Engineer: The site on bacterial D-alanyl-D-alanine dipeptidase mixes exposed backbone, small polar side chains and hydrophobic patches. How does a 68-residue minibinder cover such a surface while satisfying the polar groups it buries?

The target sequence: MVVADTVRADTVAPPPPAPLPPLPDGFVRLREVAPGIAQEMRYATAYNFIGEPIDGYLAPECILAEEAATALAGVAQTLARSGLGLKVYDCYRPQTAVNHFARWTGVPDQSMKEAFYPAEPKGSLFSRGYISTRSGHSRGATVDLTLVRLPATASVLTTFPTADGPLPRCDQPLGPDGRLDEGDLDMGTAYDCFTHLASTDSGGITAAARRNRDRLRAAMSVAGFRNYSKEWWHFSLRDEPHPRTYFDFPVE

The starting binder: AGEPMTTEEKIIGITIQIYYIVEELRKFAKAGELKNNPKVKQSVEELKTAVKGLSELVDKFEEELKNQ

Co-folded model of the target and the binder:
Amino acid sequence: MVVADTVRADTVAPPPPAPLPPLPDGFVRLREVAPGIAQEMRYATAYNFIGEPIDGYLAPECILAEEAATALAGVAQTLARSGLGLKVYDCYRPQTAVNHFARWTGVPDQSMKEAFYPAEPKGSLFSRGYISTRSGHSRGATVDLTLVRLPATASVLTTFPTADGPLPRCDQPLGPDGRLDEGDLDMGTAYDCFTHLASTDSGGITAAARRNRDRLRAAMSVAGFRNYSKEWWHFSLRDEPHPRTYFDFPVE
Amino acid sequence: AGEPMTTEEKIIGITIQIYYIVEELRKFAKAGELKNNPKVKQSVEELKTAVKGLSELVDKFEEELKNQ
Repeated sequence: MVVADTVRADTVAPPPPAPLPPLPDGFVRLREVAPGIAQEMRYATAYNFIGEPIDGYLAPECILAEEAATALAGVAQTLARSGLGLKVYDCYRPQTAVNHFARWTGVPDQSMKEAFYPAEPKGSLFSRGYISTRSGHSRGATVDLTLVRLPATASVLTTFPTADGPLPRCDQPLGPDGRLDEGDLDMGTAYDCFTHLASTDSGGITAAARRNRDRLRAAMSVAGFRNYSKEWWHFSLRDEPHPRTYFDFPVE
Repeated sequence: AGEPMTTEEKIIGITIQIYYIVEELRKFAKAGELKNNPKVKQSVEELKTAVKGLSELVDKFEEELKNQ
């Protein structure tokens, strides 16, 4: 019995995909430069300290100044030799988003407190440096990230806790009765946990978390990034291409 | 979400926070919603915390000026 060859019917070519919105000169989407870096863009979701998608994040994209994206790709390549990778939580942050944070500090809602600031009064978040009216993220060369095992994309959460259900406390030890396993190496706190334990050199974390923070900071430092001492996840390129410009184009 | 900030920059930020808290309290007052309102109680507590933080930052700024 002869199996007849199928001839693919000629179809009208699909229309070309709509072009992505242009970025300002010197900016790139990280997924195009370093697709092996996982992206879990929390501010485009409701799983953040406000509890809703943040103004200015129209898509879950990591946008960076080209120099920062190139340096970060180098970090990922180096870490890959040890079976490790990166997961980014935030990159370029439009001023519009920073303004949303500022307005939020005055509203009474604290539905996300357990997951993001269980140890801090909301009224202290500005004075203690967890929130500001201007952000280095808006200059395009700052990234929030963590260390993961390869393949990095396997580390990305597919579901998030919500305010309607139990929220994990971000400052407890990792485990079934403690902090949620969010797919990264144990860094001692969750991302965006506003607590003294999130300070990079905090003495209040386990030896394993200390090693993991030190590993991340060393890898980033070799590539020209400087850590913010209050936040183990926060890194800025030392030689920023736009050191005095706070951008406000949408993330899309 | 934090940033390296000078003491002066922190003072500016917490003043903005205080403004937003007071504006929320004004909205509750205009709506006749001050009495027995858990959101008002929470806003007052956050205002007290912010005012205390402002006072501490001002003291720190004064000390920094002495050391210049």

Analyst: It uses an N-terminal loop and two helices. All structures and binding effects here are predictions, not experimental results. Each mutant is compared with the parent, the best design so far.

Engineer: Take Glu46 to Met in binder helix 2. The glutamate hydrogen-bonds to target Gln110 and the backbone of Lys122 and Gly123.

Analyst: The modelled interface improves, and this mutant becomes the parent. Met46 gives up those bonds and lies against target Gly106, Val107, Pro108 and Lys122. A flexible hydrophobic chain probably suits this patch better than a carboxylate, which is costly to take out of water.

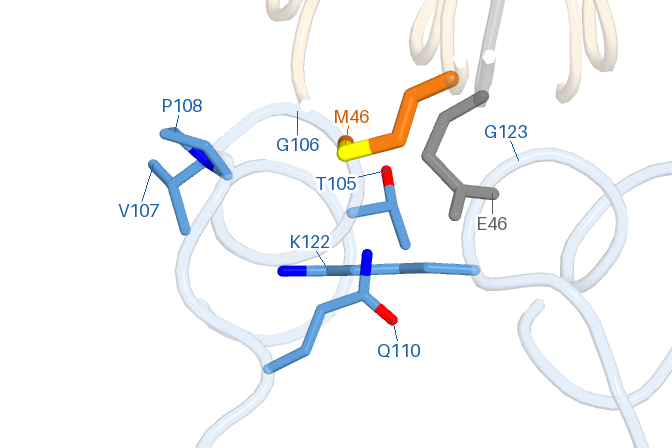
Binder Glu46 (gray) to Met (orange), with target residues in blue, including Val107, Pro108, Gln110 and Lys122. The close-ups each come from a single predicted structure, whose polar contacts are dashed; the text goes by what most predictions agree on, which may be fewer bonds.

Engineer: What about Ala50 to Leu, a turn along, where alanine just grazes target Gly123?

Analyst: It is far inferior by the score. No reliable pose emerges, so crowding by the larger side chain is only a guess.

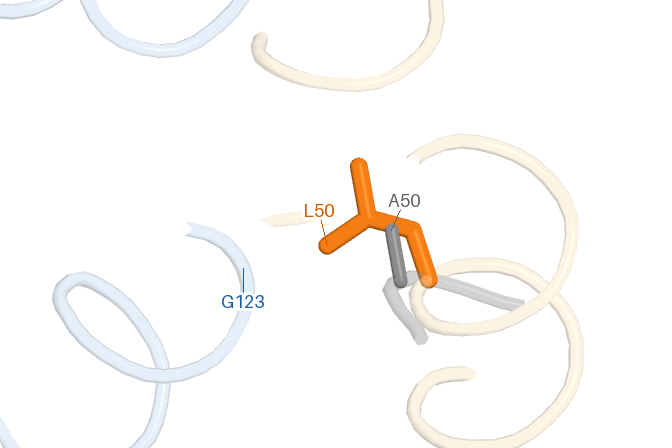
Binder Ala50 to Leu, with target Gly123.

Engineer: And Ser43 to Trp, also in helix 2? Serine only brushes target Pro108.

Analyst: The modelled interface deteriorates sharply. Trp43 rests on Pro108, but binder Gln17 loses its hydrogen bond to the target's Lys122 backbone, and binder Glu24 leaves target Val107. The bulky ring may disturb how helix 1 sits.

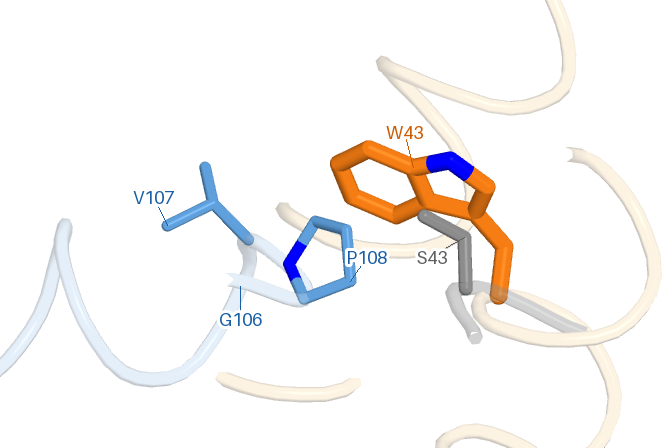
Binder Ser43 to Trp, with target Gly106, Val107 and Pro108.

Engineer: In helix 1, Gly13 has marginal contact with target Phe126 and Thr133. What does Gly13 to Tyr do?

Analyst: It underperforms badly in silico. Tyrosine meets target Phe126, Ser132 and Thr133, so the contacts alone don't explain the result. Possibly the ring needs more room than the gap offers.

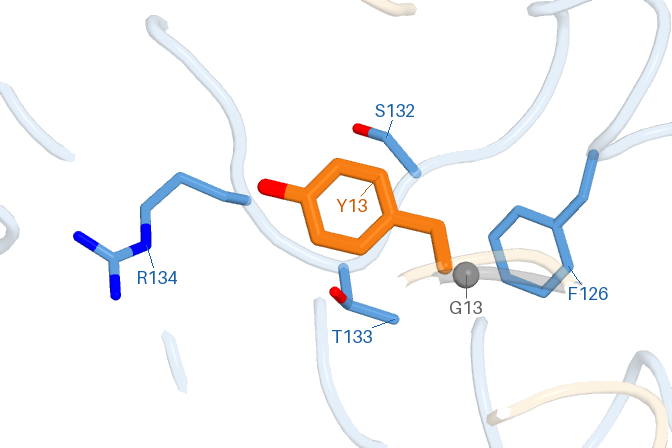
Binder Gly13 to Tyr, with target Phe126, Ser132 and Thr133.

Engineer: How does Tyr20 to Asp fare? That helix 1 tyrosine leans on target Ala102 and Arg103.

Analyst: By the score, it is inferior. Aspartate scarcely reaches target Arg103 and Gly106, while binder Gln17 loses its bond to target Lys122 and its contact with Gly123. A negative charge near arginine apparently cannot replace the ring's packing.

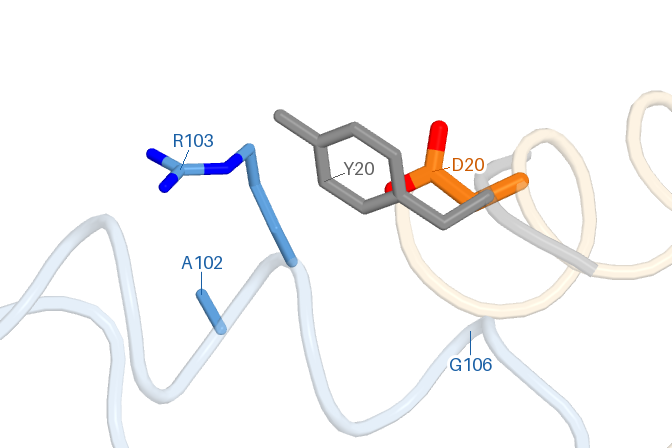
Binder Tyr20 to Asp, with target Ala102, Arg103 and Gly106.

Engineer: Farther along that helix, Phe28 sits against target Pro108. What about Phe28 to Glu?

Analyst: The modelled interface is essentially unchanged, and the parent stays. Glu28 makes no lasting target contact, while binder Thr49 picks up target Pro121. The phenyl ring seems to contribute little.

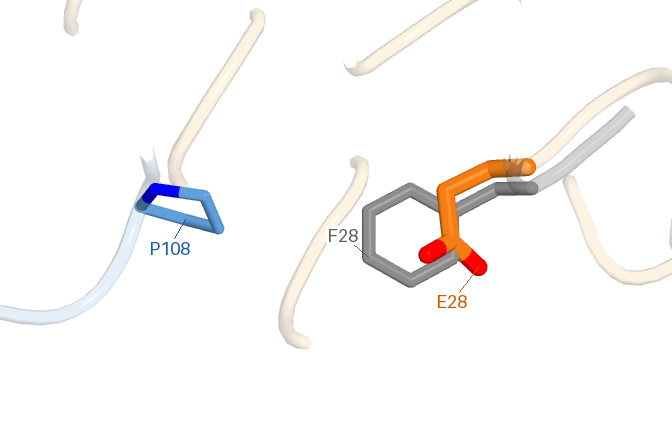
Binder Phe28 to Glu, with target Pro108.

Engineer: In the binder's loop, Glu3 touches target Ser135 and hydrogen-bonds to the Gly136 backbone. What happens with Glu3 to Tyr?

Analyst: This mutant underperforms in silico. Tyrosine only skims target Ser132, Arg134, Arg139 and Tyr228. Losing the carboxylate's backbone hydrogen bond is the likely cost.

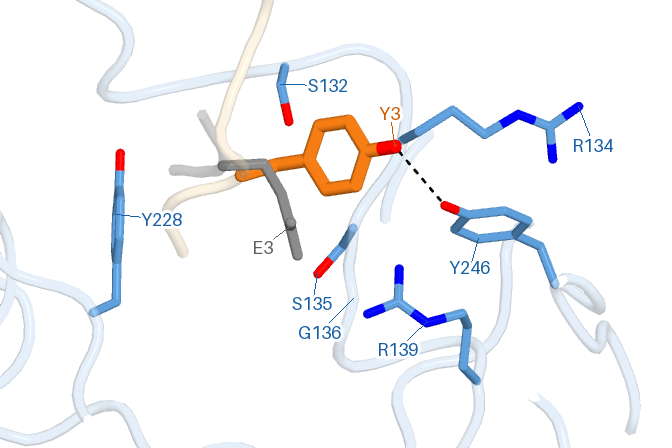
Binder Glu3 to Tyr, with target Ser135, Gly136, Arg139 and Tyr228.

Engineer: Consider Met46 to Tyr, where methionine covers target Gly106, Val107, Pro108 and Lys122.

Analyst: The modelled interface deteriorates greatly. Tyrosine trades Gly106 for target Gln110, and binder Gln17 loses its bond to the target's Thr105 backbone. A rigid ring probably cannot settle where the slender methionine does.

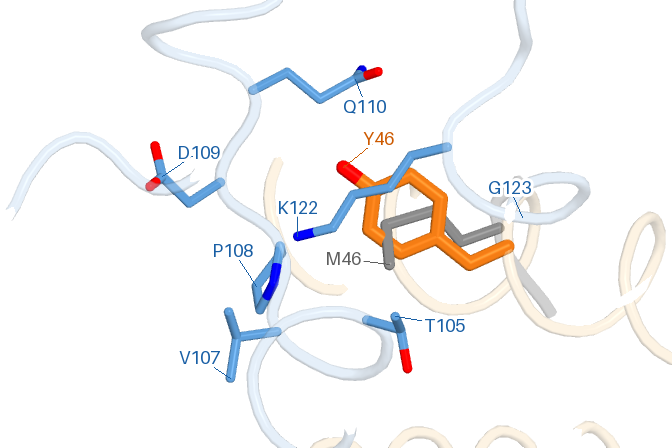
Binder Met46 to Tyr, with target Val107, Pro108, Gln110 and Lys122.

Engineer: What about Gln17 to Asp? From helix 1, glutamine hydrogen-bonds to the backbone of target Thr105 and Lys122 and nestles against Thr105, Gly123 and Phe126.

Analyst: It is inferior by a wide margin on the score, and the binder cannot be placed with confidence. Aspartate is shorter and lacks the amide's hydrogen-bond donor, so it presumably cannot bridge those stretches of backbone.

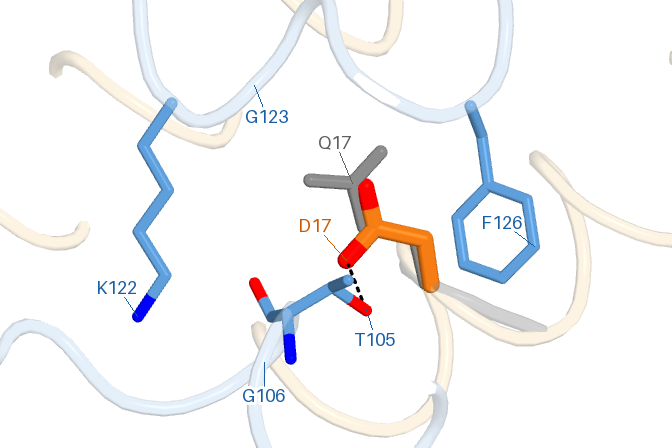
Binder Gln17 to Asp, with target Thr105, Lys122 and Phe126.

Engineer: At the binder's N-terminus, the Ala1 backbone hydrogen-bonds to target Glu231. How does Ala1 to Met compare?

Analyst: It performs about the same in silico, so alanine stays. Methionine contacts target Phe49, Phe101 and Ile131 but loses the Glu231 bond, and these effects may cancel.

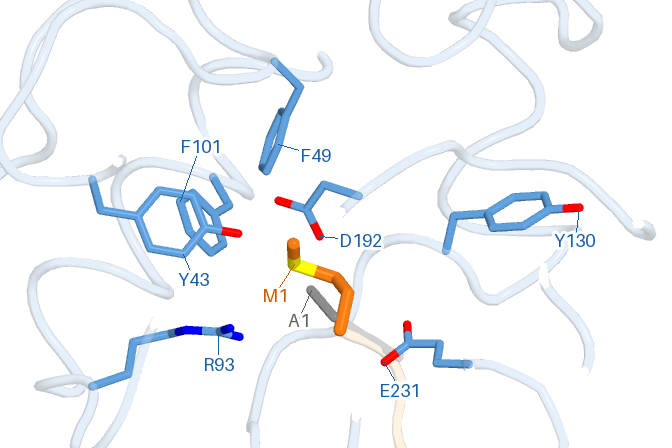
Binder Ala1 to Met, with target Phe49, Phe101 and Glu231.

Engineer: And Ser43 to Tyr, replacing the serine that lightly meets target Pro108?

Analyst: The mutant is much inferior by the score. Tyrosine presses on Pro108 and the binder's loop gains hydrogen bonds, but binder Gln17 loses its bond to target Lys122 and its contact with Gly123. As with tryptophan, bulk here seems to unsettle the neighboring helix.

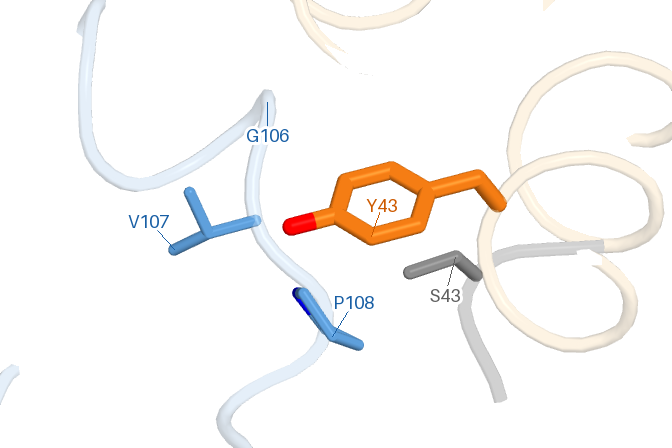
Binder Ser43 to Tyr, with target Gly106, Val107 and Pro108.

Engineer: Lys10 in helix 1 lies near another positive charge, target Lys230. What does Lys10 to Leu do?

Analyst: It underperforms severely in silico and yields no trustworthy pose. Removing a like charge might be expected to help, so the contacts leave this unexplained.

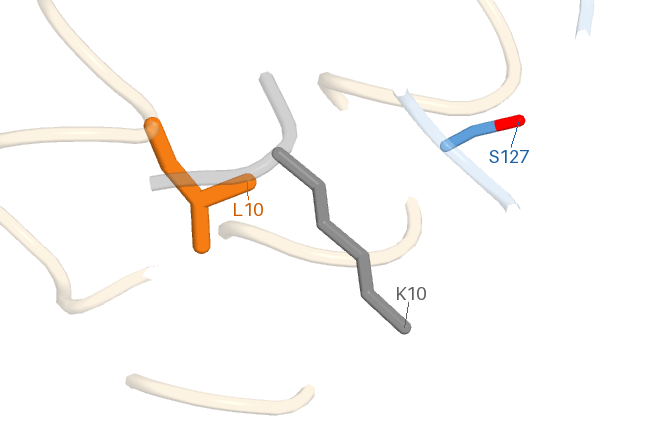
Binder Lys10 to Leu, with target Ser127.

Engineer: What about Gln17 to Ala, at the side chain linking the backbones of target Thr105 and Lys122?

Analyst: The modelled interface deteriorates steeply. Alanine keeps only the contact with target Phe126. Together with the aspartate result, this suggests the position needs both glutamine's reach and its amide.

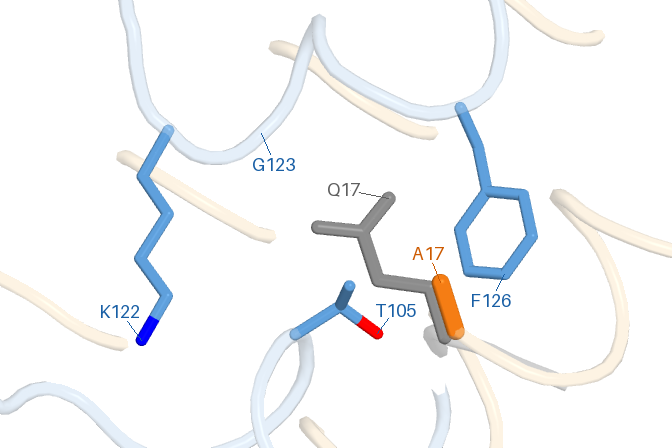
Binder Gln17 to Ala, with target Thr105, Lys122, Gly123 and Phe126.

Engineer: And Ala50 to Tyr, where the methyl group just reaches target Gly123?

Analyst: By the score it is far inferior, with no dependable pose. Since leucine fares similarly, helix 2 probably runs too close to the target here for a large side chain.

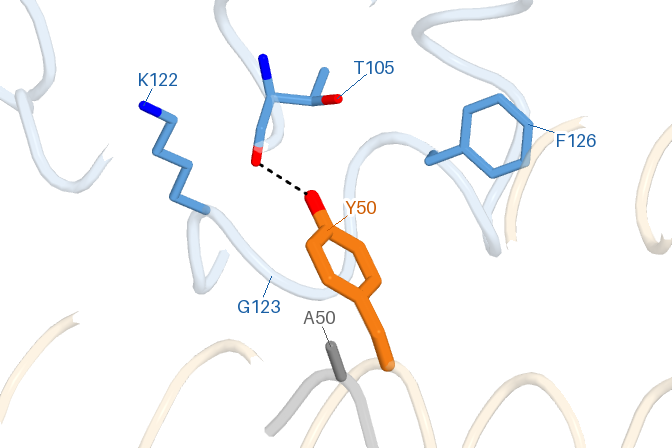
Binder Ala50 to Tyr, with target Thr105, Lys122, Gly123 and Phe126.

Engineer: How about Glu3 to Asp? The parent's glutamate lies against target Ser135 and bonds to the Gly136 backbone.

Analyst: This mutant outperforms the parent in silico and replaces it, carrying Met46 along. Asp3 keeps those contacts and adds a hydrogen bond to Ser135, while its backbone bonds to target Tyr228. Binder Ala1 also regains target Phe49 and a backbone bond to Asp192. The shorter acid probably lets the loop seat more closely.

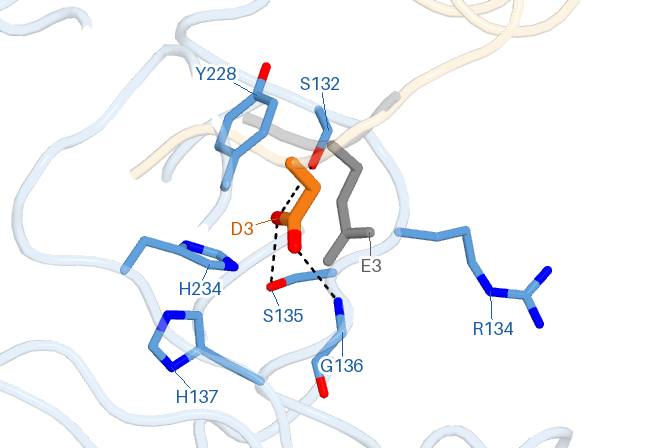
Binder Glu3 to Asp, with target Ser135, Gly136 and Tyr228.

Engineer: In helix 1, Ile14 rests against target Phe126 and Ser127. What does Ile14 to Thr do?

Analyst: It is superior by the score and becomes the parent. Threonine stays against Ser127 and hydrogen-bonds to its backbone. The Phe126 contact goes, as does that of binder Ile16 with target Thr133, while binder Thr49 gains target Pro121. Pairing a hydroxyl with exposed backbone plausibly outweighs the lost packing.

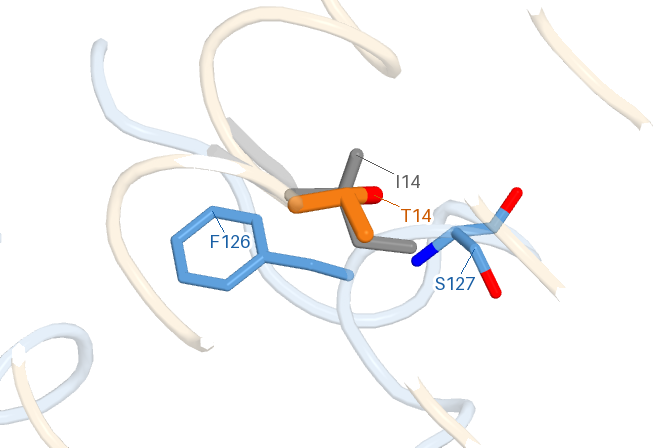
Binder Ile14 to Thr, with target Phe126 and Ser127.

Engineer: Which design is best overall?

Analyst: The one combining the substitutions Glu46 to Met, Glu3 to Asp and Ile14 to Thr. It far outperforms the starting binder in silico, and its interface is predicted with confidence.

Its sequence: AGDPMTTEEKIIGTTIQIYYIVEELRKFAKAGELKNNPKVKQSVEMLKTAVKGLSELVDKFEEELKNQ

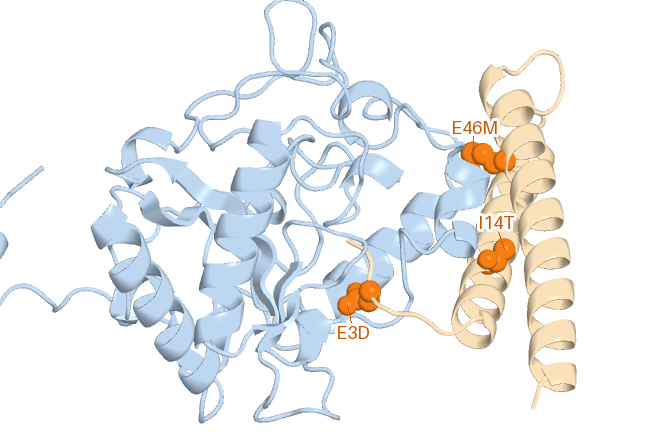
The final complex, with the target pale blue, the binder pale orange and the substituted side chains Asp3, Thr14 and Met46 as orange spheres.

Engineer: So what does this target want from a binder?

Analyst: The predictions favor polar side chains sized to meet its backbone: a short acid at binder position 3 for target Gly136, a small hydroxyl at 14 for Ser127, and glutamine at 17 to bridge Thr105 and Lys122. For packing, they favor a flexible hydrophobic chain at 46 against target Gly106 to Pro108, and tyrosine over aspartate at 20.

They disfavor large side chains at binder Gly13, Ser43 and Ala50, tyrosine at 3 or 46, and leucine in place of Lys10. Positions 1 and 28 each tolerate the substitution tried. On this surface, fit and well-placed hydrogen bonds are predicted to count for more than added bulk.